The nanobody covered a patch of a YdhG-like domain-containing protein from unclassified Candidatus Saccharibacteria. This surface comprised a loop near the N-terminus, the adjoining helix, and several strands with their connecting loops, and it mixed aromatic, aliphatic and charged side chains.

Target sequence: MHPLRPKVENIDEYLKLFPSDTQEKLEQIRTLIKESAPDTTETISYAIPCYKLGKKPVIYFAGYEKHVGIYPLPHNIDEAFEKELSSYVAGKGTLKFMLDQPLPIALIKKVILHKYAEAARNT

Starting nanobody (VHH): QVQLQESGGGLVQAGGSLRLSCVASGRISDDTAMVWFRQAPGKERKFVAAIFNIVTSYAESVKGRFTISRDNAKNTVHLQMNSLKPEDTAVYYCHSADFSTNEEYWGKGTQVTVSS

This is the structural model for those sequences.
């Protein structure tokens, strides 16, 4: 943990701020985004990792002491998809994944594909 | 609901410094990015700097000259602006984006004018 208010310019620098177990989870999310939404570019926005399609943000993610977060929640999803996400929803806008559990890879990929399709349809 | 109020703007000569402050009416959560934007006359509002938890990021045009910081005890975010240039002249806006609630707020802005 870096108490000196580190500045980051890219996702590689961001990941280095976290302990190895958190970093591993963030790398898994990053890999899933690269695989599922290949036309997006990675950047830092709001001081956290972000993937964009053109100028449009598709997905953000961030690391915390005991969890990782994915932002924002997908919109216009059916009831079955909403039910799949329900145990991971925190507040109105966060998917929260605890570090002491494996990431639900298939579910996260489904979220990425949905958000990518939304961004691509609205370009 | 959060209200944001900027202060610290004004007129300064090139090479000078200013410190902007943004006070939030409520506690700023760890899931909240605090951001400074600026808008020059006739131009789009542009990103300047952001802080999320302890991590910061900067627009290339201000890197090395501006520093963003937050004081959680006072619900305040600061922008220290050094080595000011005439092209830094703009209205500076404080912005909050709370990722846990999907809520965002803007301040009314504070004018910064850098004379040559």
């Amino acid at each position: 943990m870096h108490p000196l208010r580190p500045k980051v310019e890219n996702i590689d620098e961001y990941l280095k701020l976290f302990p190895s177990d958190t970093q591993e989870k963030l790398e898994q999310i990053r890999t899933l985004i690269k695989e599922s939404a290949p036309d997006t570019t990675e950047t830092i926005s709001y001081a956290i990792p972000c993937y964009k399609l053109g100028k449009k943000p598709v997905i953000y993610f961030a690391g915390y002491e005991k969890h990782v977060g994915i932002y924002p929640l997908p919109h216009n999803i059916d009831e079955a998809f909403e039910k799949e996400l329900s145990s991971y929803v925190a507040g109105k806008g966060t998917l929260k994944f605890m570090l002491d559990q494996p990431l639900p890879i298939a579910l996260i990929k489904k979220v990425i594909l949905h958000k990518y399709a939304e961004a691509a349809r609205n370009t | 609901q959060v209200q944001l109020q900027e202060s610290g703007g004004g007129l300064v000569q090139a090479g000078g410094s200013l410190r902007l402050s943004c006070v939030a009416s409520g506690r700023i959560s760890d899931d909240t990015a605090m951001v400074w934007f600026r808008q020059a006359p006739g131009k789009e509002r542009k990103f300047v700097a952001a802080i999320f938890n302890i991590v910061t990021s900067y627009a290339e045009s201000v890197k090395g000259r501006f520093t963003i910081s937050r004081d959680n005890a006072k619900n305040t975010v600061h922008l220290q602006m050094n080595s000011l240039k005439p092209e830094d002249t703009a209205v500076y806006y404080c912005h909050s984006a709370d990722f846990s609630t999907n809520e965002e707020y803007w301040g009314k802005g504070t004018q910064v004018t850098v004379s040559s």

Every structure and outcome here came from a prediction model, and none from the lab. Numbering runs sequentially along each chain rather than following an antibody scheme. Each candidate was built on, and compared with, the best design up to that point, called the template.

## Candidate 1: position 102

The CDR3 change p.Asn102Leu ranked about level with the starting design, which remained the template. Asn102 had only grazed target Pro72 and Gly93. Leucine settled against Gly93, but the binder lost hydrogen bonds to target Tyr46 and Thr94 while gaining one to Tyr71. A hydrophobic side chain here brought no net benefit.

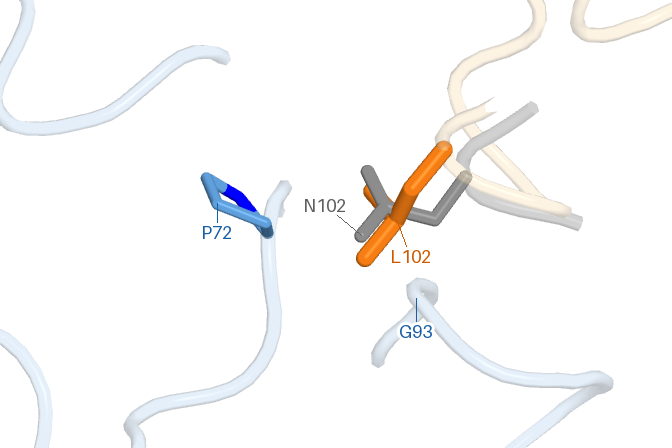
Binder p.Asn102Leu beside target Pro72 and Gly93, with the old side chain gray, the new one orange and target residues blue. Dashes in these pictures mark polar contacts in a single prediction; the description keeps to bonds found in a majority of the models.

## Candidate 2: position 52

With p.Phe52Leu in CDR2, the design ranked far worse and was dropped. The phenylalanine had rested against target Ile48 and Tyr64. With leucine, the model could not place the binder reliably, so there were no new contacts to interpret. Hydrophobicity alone apparently could not replace the broad, flat ring.

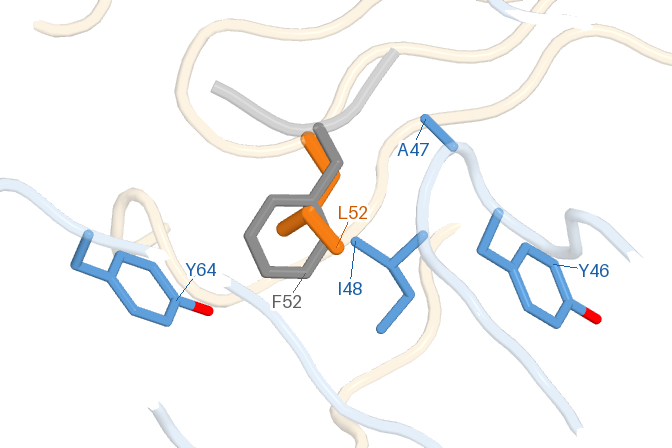
Binder p.Phe52Leu with target Tyr46, Ala47, Ile48 and Tyr64.

## Candidate 3: position 97

The calculation was indifferent to p.Ala97Ser in CDR3, and the template stayed. Ala97 had touched target Tyr46, whereas the more polar serine made no consistent contact. Binder His95 also let go of Tyr46, while Asp31 gained contact with target Tyr71 and Ile51 with Arg5. These shifts may have offset one another.

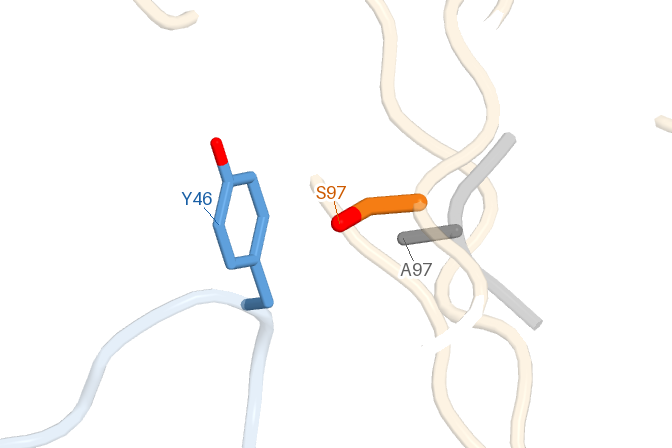
Binder p.Ala97Ser next to target Tyr46.

## Candidate 4: position 102

The CDR3 change p.Asn102Glu ranked better and became the template. Where asparagine had hardly reached the target, glutamate lay against Pro72 and hydrogen-bonded to His75. Its length and acceptor group probably suited this spot, since leucine offered no such bond and had not helped. Elsewhere, binder Asp31 engaged target Tyr71 and Thr94, while CDR3 lost backbone hydrogen bonds to Lys92 and Thr94.

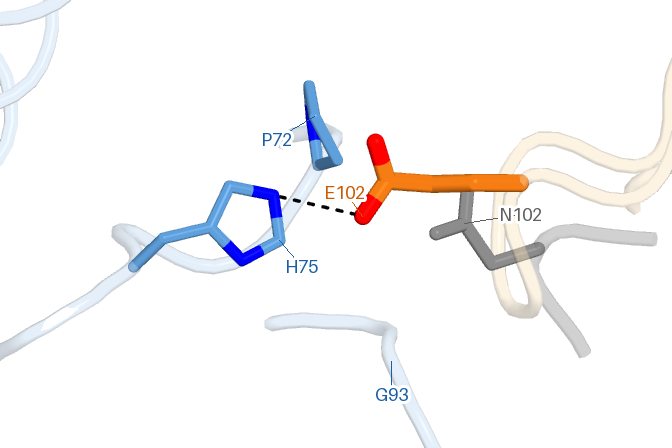
Binder p.Asn102Glu with target Pro72, His75 and Gly93.

## Candidate 5: position 57

In CDR2, p.Ser57Asn was favored by the calculation and was carried forward alongside Glu102. Serine had touched target Ala47 and hydrogen-bonded to its backbone. Asparagine did both and also reached Ile44, though binder Thr56 lost contact with target Lys7. The likely advantage was a larger side chain that filled more space while remaining able to bond to the backbone.

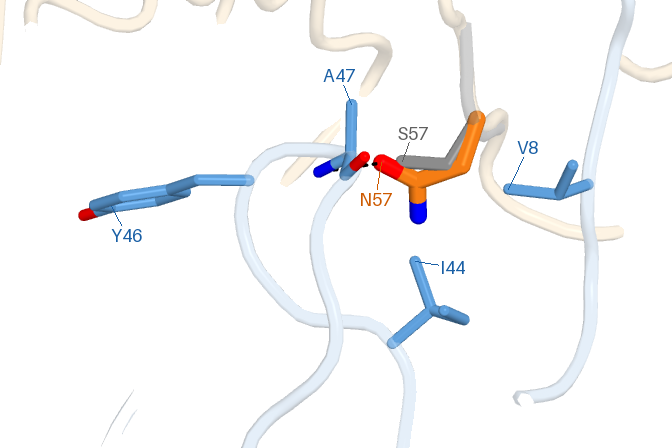
Binder p.Ser57Asn among target Val8, Ile44, Tyr46 and Ala47.

## Candidate 6: position 33

The design carrying p.Ala33Asp in CDR1 ranked far worse and was discarded. Ala33 had been one of several binder residues gathered around target Tyr46. The aspartate variant gave no dependable binding arrangement. A plausible reason was the cost of burying a charge against an aromatic ring, where only a methyl group had been.

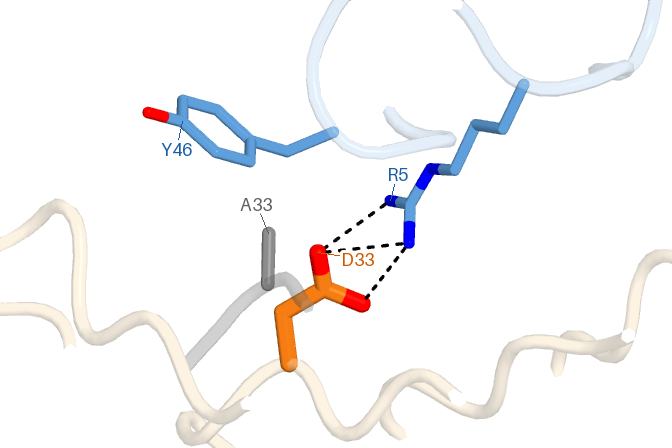
Binder p.Ala33Asp with target Arg5 and Tyr46.

## Candidate 7: position 52

The calculation strongly disfavored p.Phe52Ile in CDR2, so phenylalanine stayed. In this template its ring lay against target Ile48. Isoleucine kept that contact and added Ala47, while binder Asn57 moved its hydrogen bond from the backbone of target Ala47 to that of Val8. The contacts alone did not explain so large a drop, but together with the leucine result it suggested a need for an aromatic ring.

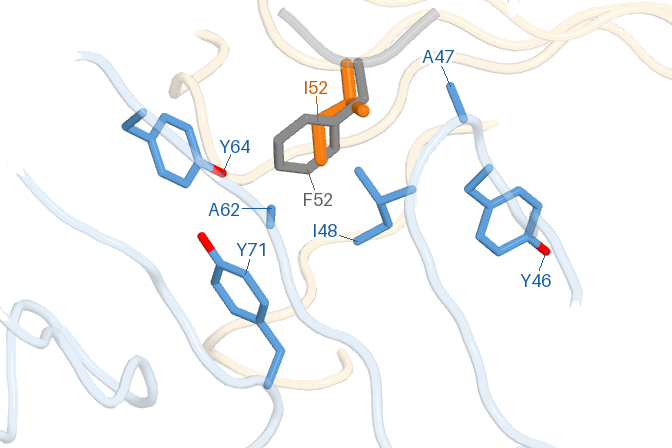
Binder p.Phe52Ile near target Ala47, Ile48, Tyr64 and Tyr71.

## Candidate 8: positions 55 and 100

Combining p.Val55Phe in CDR2 with p.Ser100Ile in CDR3 gave a design that ranked far worse and was not kept. Val55 had nestled among target Val8, Tyr14 and Leu17. Phenylalanine still met the latter two, but exchanged Val8 for Pro6 and Phe18. Ile100 added target Lys92 to serine's contact with Gly93.

Meanwhile, binder Asp31 lost its packing with target Tyr71 and its bond to Thr94, and binder Phe37 left Tyr46. Extra bulk may have shifted the binder, though neither change could be blamed individually.

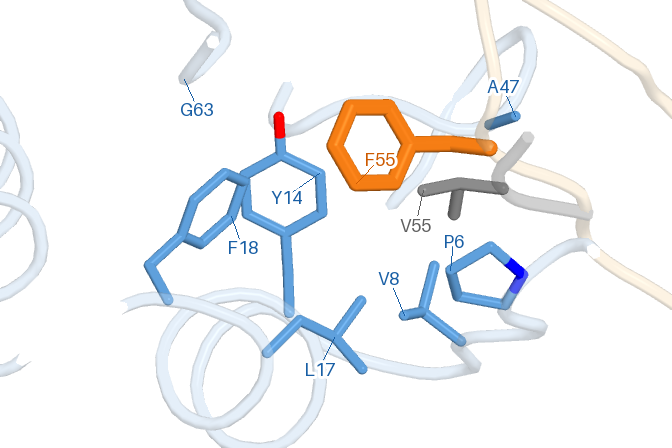
Binder p.Val55Phe with target Pro6, Val8, Tyr14, Leu17 and Phe18.

## Candidate 9: positions 31 and 99

Together, p.Asp31Thr in CDR1 and p.Phe99Leu in CDR3 ranked better, and both joined the template. Threonine stayed against target Tyr71 but gave up aspartate's hydrogen bonds to Tyr64, Tyr71 and Thr94. Leucine retained phenylalanine's partners, target Tyr46, Ile48, Tyr60 and Tyr71.

Binder Ser100 gained contact with Tyr71 and a hydrogen bond to the target's Gly93 backbone, and Asn57 switched its bond from Ala47 to Val8. Removing a charge or slimming the side chain at 99 may have let the loops settle, but the credit belonged to the pair.

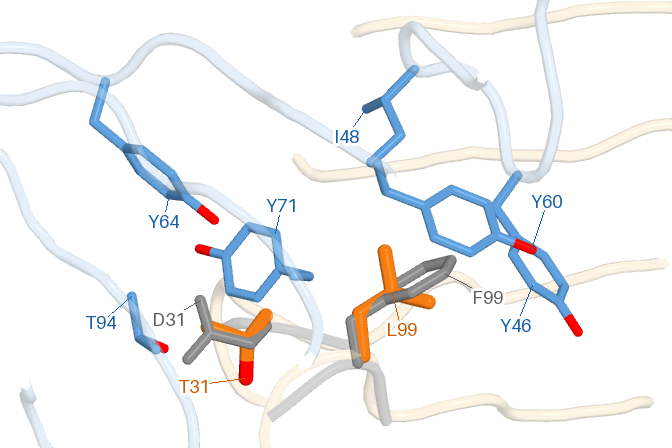
Binder p.Phe99Leu and p.Asp31Thr with target Tyr46, Ile48, Tyr60, Tyr64, Tyr71 and Thr94.

## Candidate 10: position 56

The CDR2 change p.Thr56Lys was disfavored by the calculation and set aside. Thr56 had paired backbone to backbone with target Pro6 and Val8, and its side chain had also bonded to the Pro6 backbone. Lysine preserved the pairing, lost the side-chain bond and brought a positive charge close to target Arg5. Both the lost bond and the repulsion could have contributed.

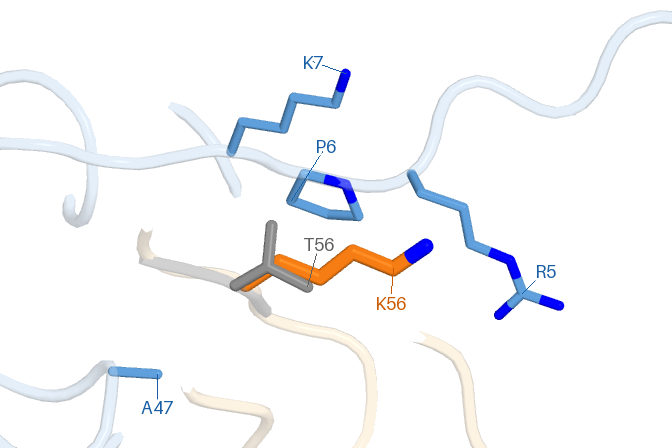
Binder p.Thr56Lys beside target Arg5, Pro6 and Lys7.

## Candidate 11: positions 33 and 58

Pairing p.Ala33Met in CDR1 with p.Tyr58Asp in CDR2 ranked far worse, leaving the template as it was. Methionine touched target Tyr46 as alanine had. Aspartate kept tyrosine's contact with target Lys7 and added a salt bridge. However, binder Ile54, Val55 and Asn57 lost interactions with target Pro6, Leu17 and Val8, respectively. Crowding at 33 or loss of the ring at 58 could each have unsettled CDR2.

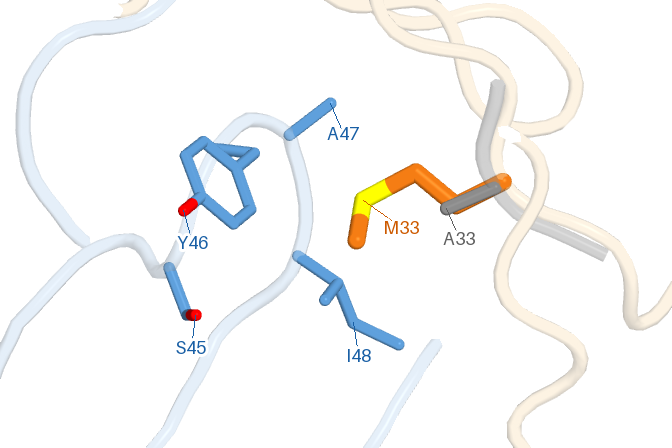
Binder p.Ala33Met with target Ser45, Tyr46, Ala47 and Ile48.

## Candidate 12: position 55

On its own, p.Val55Ala in CDR2 left the ranking essentially unchanged and was not adopted. Alanine kept valine's contacts with target Val8 and Tyr14 but no longer reached Leu17. Binder Ile54 moved from target Pro6 to Leu17, which may have compensated for the smaller side chain.

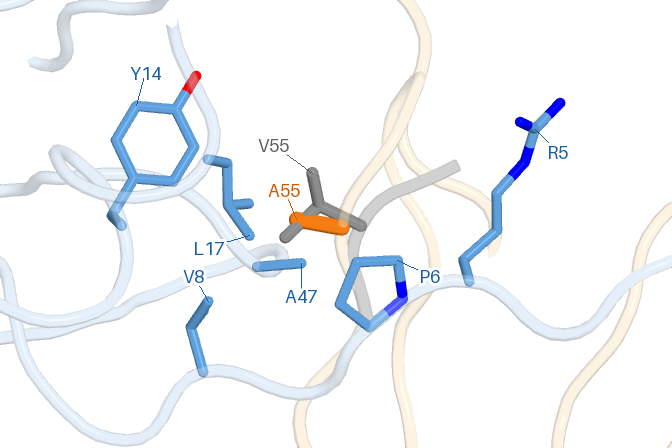
Binder p.Val55Ala facing target Val8, Tyr14 and Leu17.

## Candidate 13: positions 31 and 57

The calculation neither favored nor disfavored p.Thr31Ala in CDR1 combined with p.Asn57Gln in CDR2, so the template held. Alanine touched target Tyr71 just as threonine had. Glutamine stayed against target Ile44 and Ala47, and bonded to their backbones in place of Val8's. Binder Ser100 lost its hydrogen bonds to target Gly93 and Thr94. The longer amide seemed to fit, although opposing effects within the pair could not be excluded.

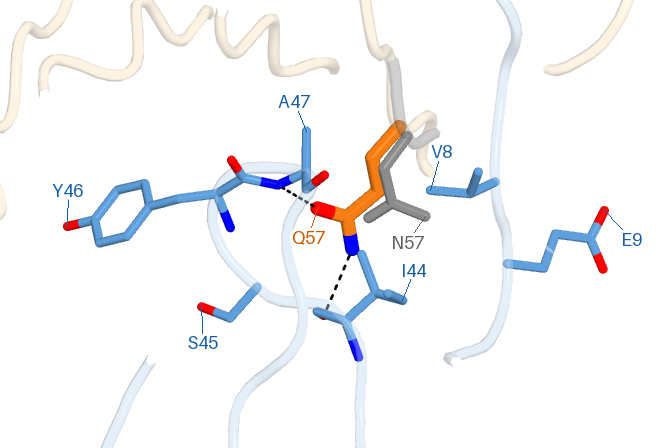
Binder p.Asn57Gln among target Val8, Ile44 and Ala47.

## Candidate 14: position 58

With p.Tyr58Trp in CDR2, the design ranked far worse, and tyrosine was retained. Both rings lay against target Lys7. Binder Lys63, in the framework, lost its packing against target Glu9, and Thr56 gained contact with Arg5. The larger ring may have fitted poorly, but these modest differences did not account for the size of the drop.

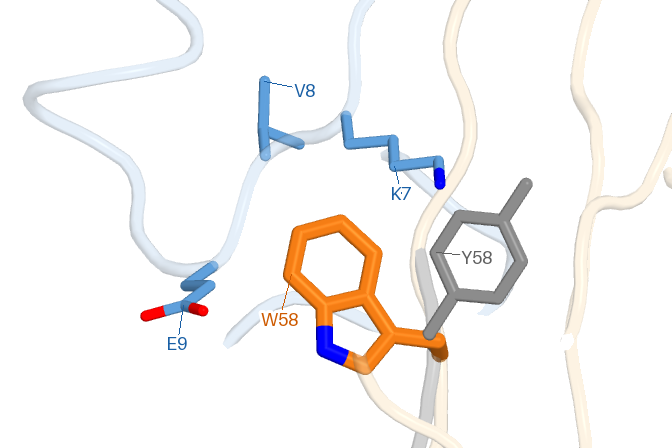
Binder p.Tyr58Trp alongside target Lys7, Val8 and Glu9.

## Candidate 15: position 52

The CDR2 change p.Phe52Trp ranked about the same as the template and did not replace it. Phenylalanine had contacted target Ile48 and Tyr64. Tryptophan kept Ile48 and traded Tyr64 for Ala62 and Tyr71, while binder Leu99 lost touch with Ile48. Since both aliphatic replacements had fared badly, this tolerance supported the idea that an aromatic face mattered here.

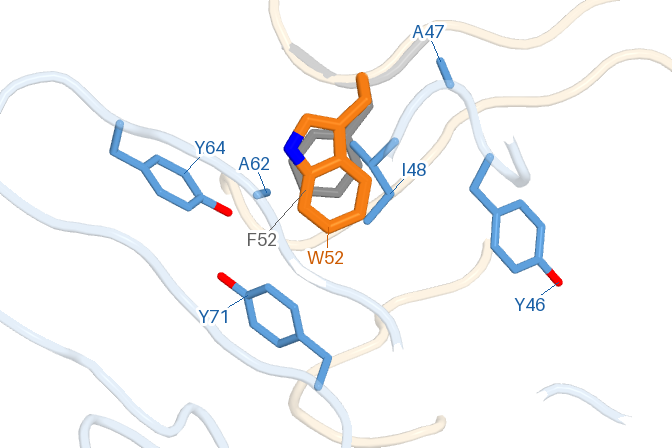
Binder p.Phe52Trp with target Ile48, Ala62, Tyr64 and Tyr71.

## Candidate 16: position 51

Introducing p.Ile51Ser in CDR2 made the design rank worse, so isoleucine stayed. Either residue only brushed target Arg5 and Ala47, and direct contacts therefore explained little. Neighboring interactions rearranged, with binder Ile54 leaving target Pro6 and Asn53 reaching Arg5 and Tyr64. Isoleucine may have been supporting the shape of CDR2 from within.

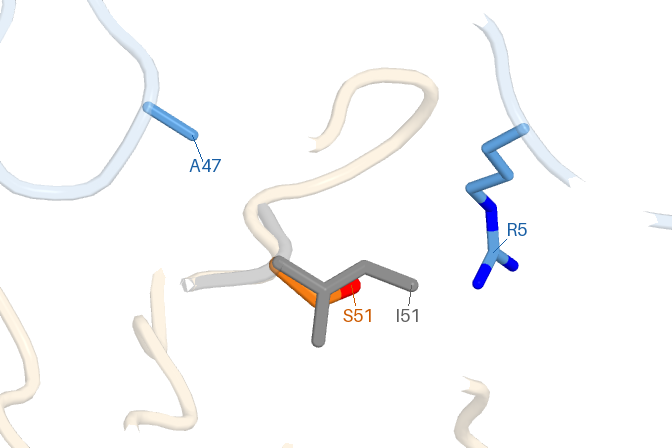
Binder p.Ile51Ser near target Arg5 and Ala47.

## Candidate 17: positions 56 and 58

The CDR2 pair p.Thr56Glu and p.Tyr58Glu was disfavored by the calculation and was not carried forward. Glu56 kept the backbone pairing and lay against target Arg5 and Lys7, but lacked threonine's side-chain bond to Pro6, as lysine had. Glu58 still touched Lys7 and formed a salt bridge with it. Complementary charge apparently could not make up for losing the hydroxyl, the ring or both, perhaps because exposed salt bridges compete with water.

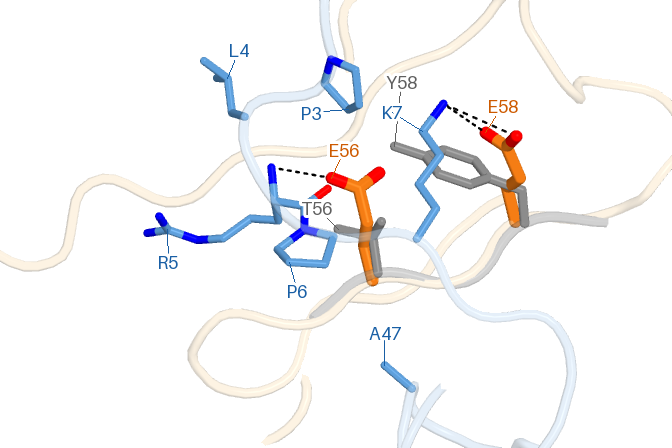
Binder p.Thr56Glu and p.Tyr58Glu along target Arg5, Pro6 and Lys7.

## Candidate 18: positions 31 and 99

A design with p.Thr31Ser in CDR1 and p.Leu99Pro in CDR3 ranked far worse and was dropped. Serine only skimmed target Tyr64 and Tyr71, where threonine had sat against Tyr71. Proline kept leucine's contacts with target Tyr60 and Tyr71 but lost Tyr46 and Ile48, and binder Ser100 lost its bond to Gly93. The short, rigid proline was the likelier cause, though it was never tested alone.

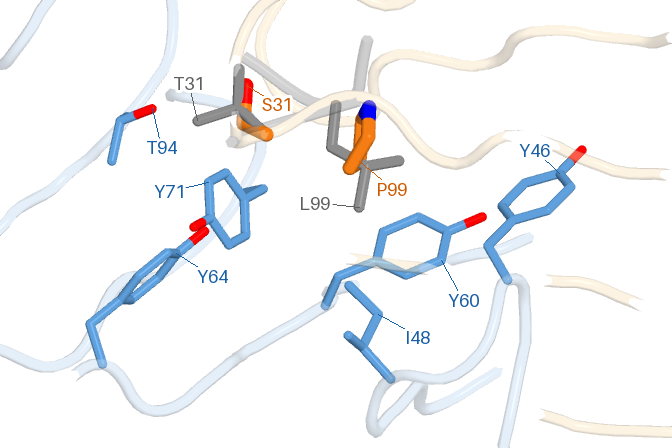
Binder p.Leu99Pro and p.Thr31Ser with target Tyr46, Ile48, Tyr60, Tyr64 and Tyr71.

## Candidate 19: position 54

The calculation showed no real preference for p.Ile54Leu in CDR2, and the template was kept. Isoleucine had rested on target Pro6, while leucine made only glancing contact with Leu4, Arg5 and Pro6. Close packing at this position seemed to matter little.

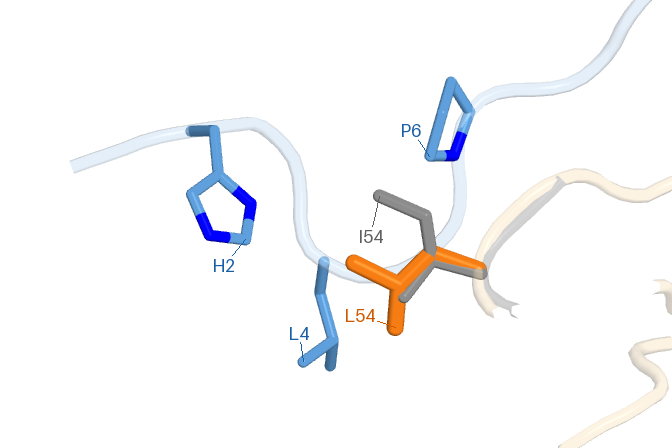
Binder p.Ile54Leu near target His2, Leu4 and Pro6.

## What the predictions favored

The best design overall was candidate 9, carrying p.Asp31Thr, p.Ser57Asn, p.Phe99Leu and p.Asn102Glu. It ranked far better than the start and had a confidently predicted interface.

Final nanobody: QVQLQESGGGLVQAGGSLRLSCVASGRISDTTAMVWFRQAPGKERKFVAAIFNIVTNYAESVKGRFTISRDNAKNTVHLQMNSLKPEDTAVYYCHSADLSTEEEYWGKGTQVTVSS

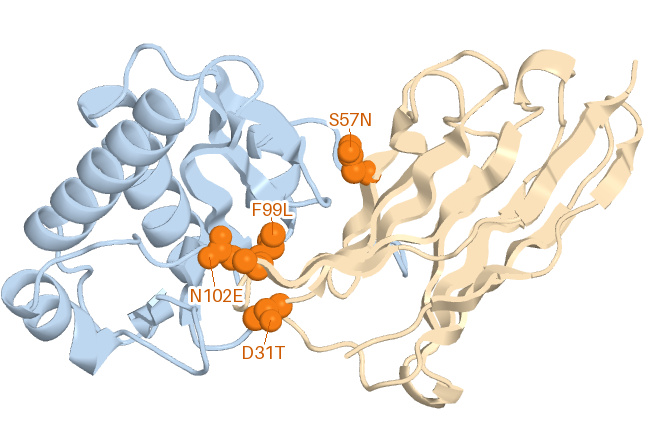
The whole final complex, with the target pale blue, the binder pale orange and side chains that differ from the start as orange spheres.

The predictions favored nonpolar cover for target Tyr46, Ile48, Tyr60 and Tyr71. Binder Ala33, Val35, Ala50 and Ala97 surrounded Tyr46, an aromatic residue at 52 met Ile48, and Leu99 reached across the whole group. Leucine at 99 was favored together with the small, uncharged Thr31.

Along the target's N-terminal loop and helix, the preferred binder had Thr56 bonding to Pro6 and Val8, Tyr58 against Lys7, and a small hydrophobic residue at 55, with Ile51 probably supporting the loop. The clearest individual gains came from polar side chains with enough reach: Asn57 toward target Ile44 and Ala47, and Glu102 toward Pro72 and His75.

The calculation argued against leucine or isoleucine at binder position 52, aspartate at 33, serine at 51, lysine at 56 and tryptophan at 58. Met33, Phe55, Glu56, Pro99, Ile100 and acidic residues at 58 appeared only in disfavored pairs, so they warranted caution without being individually ruled out.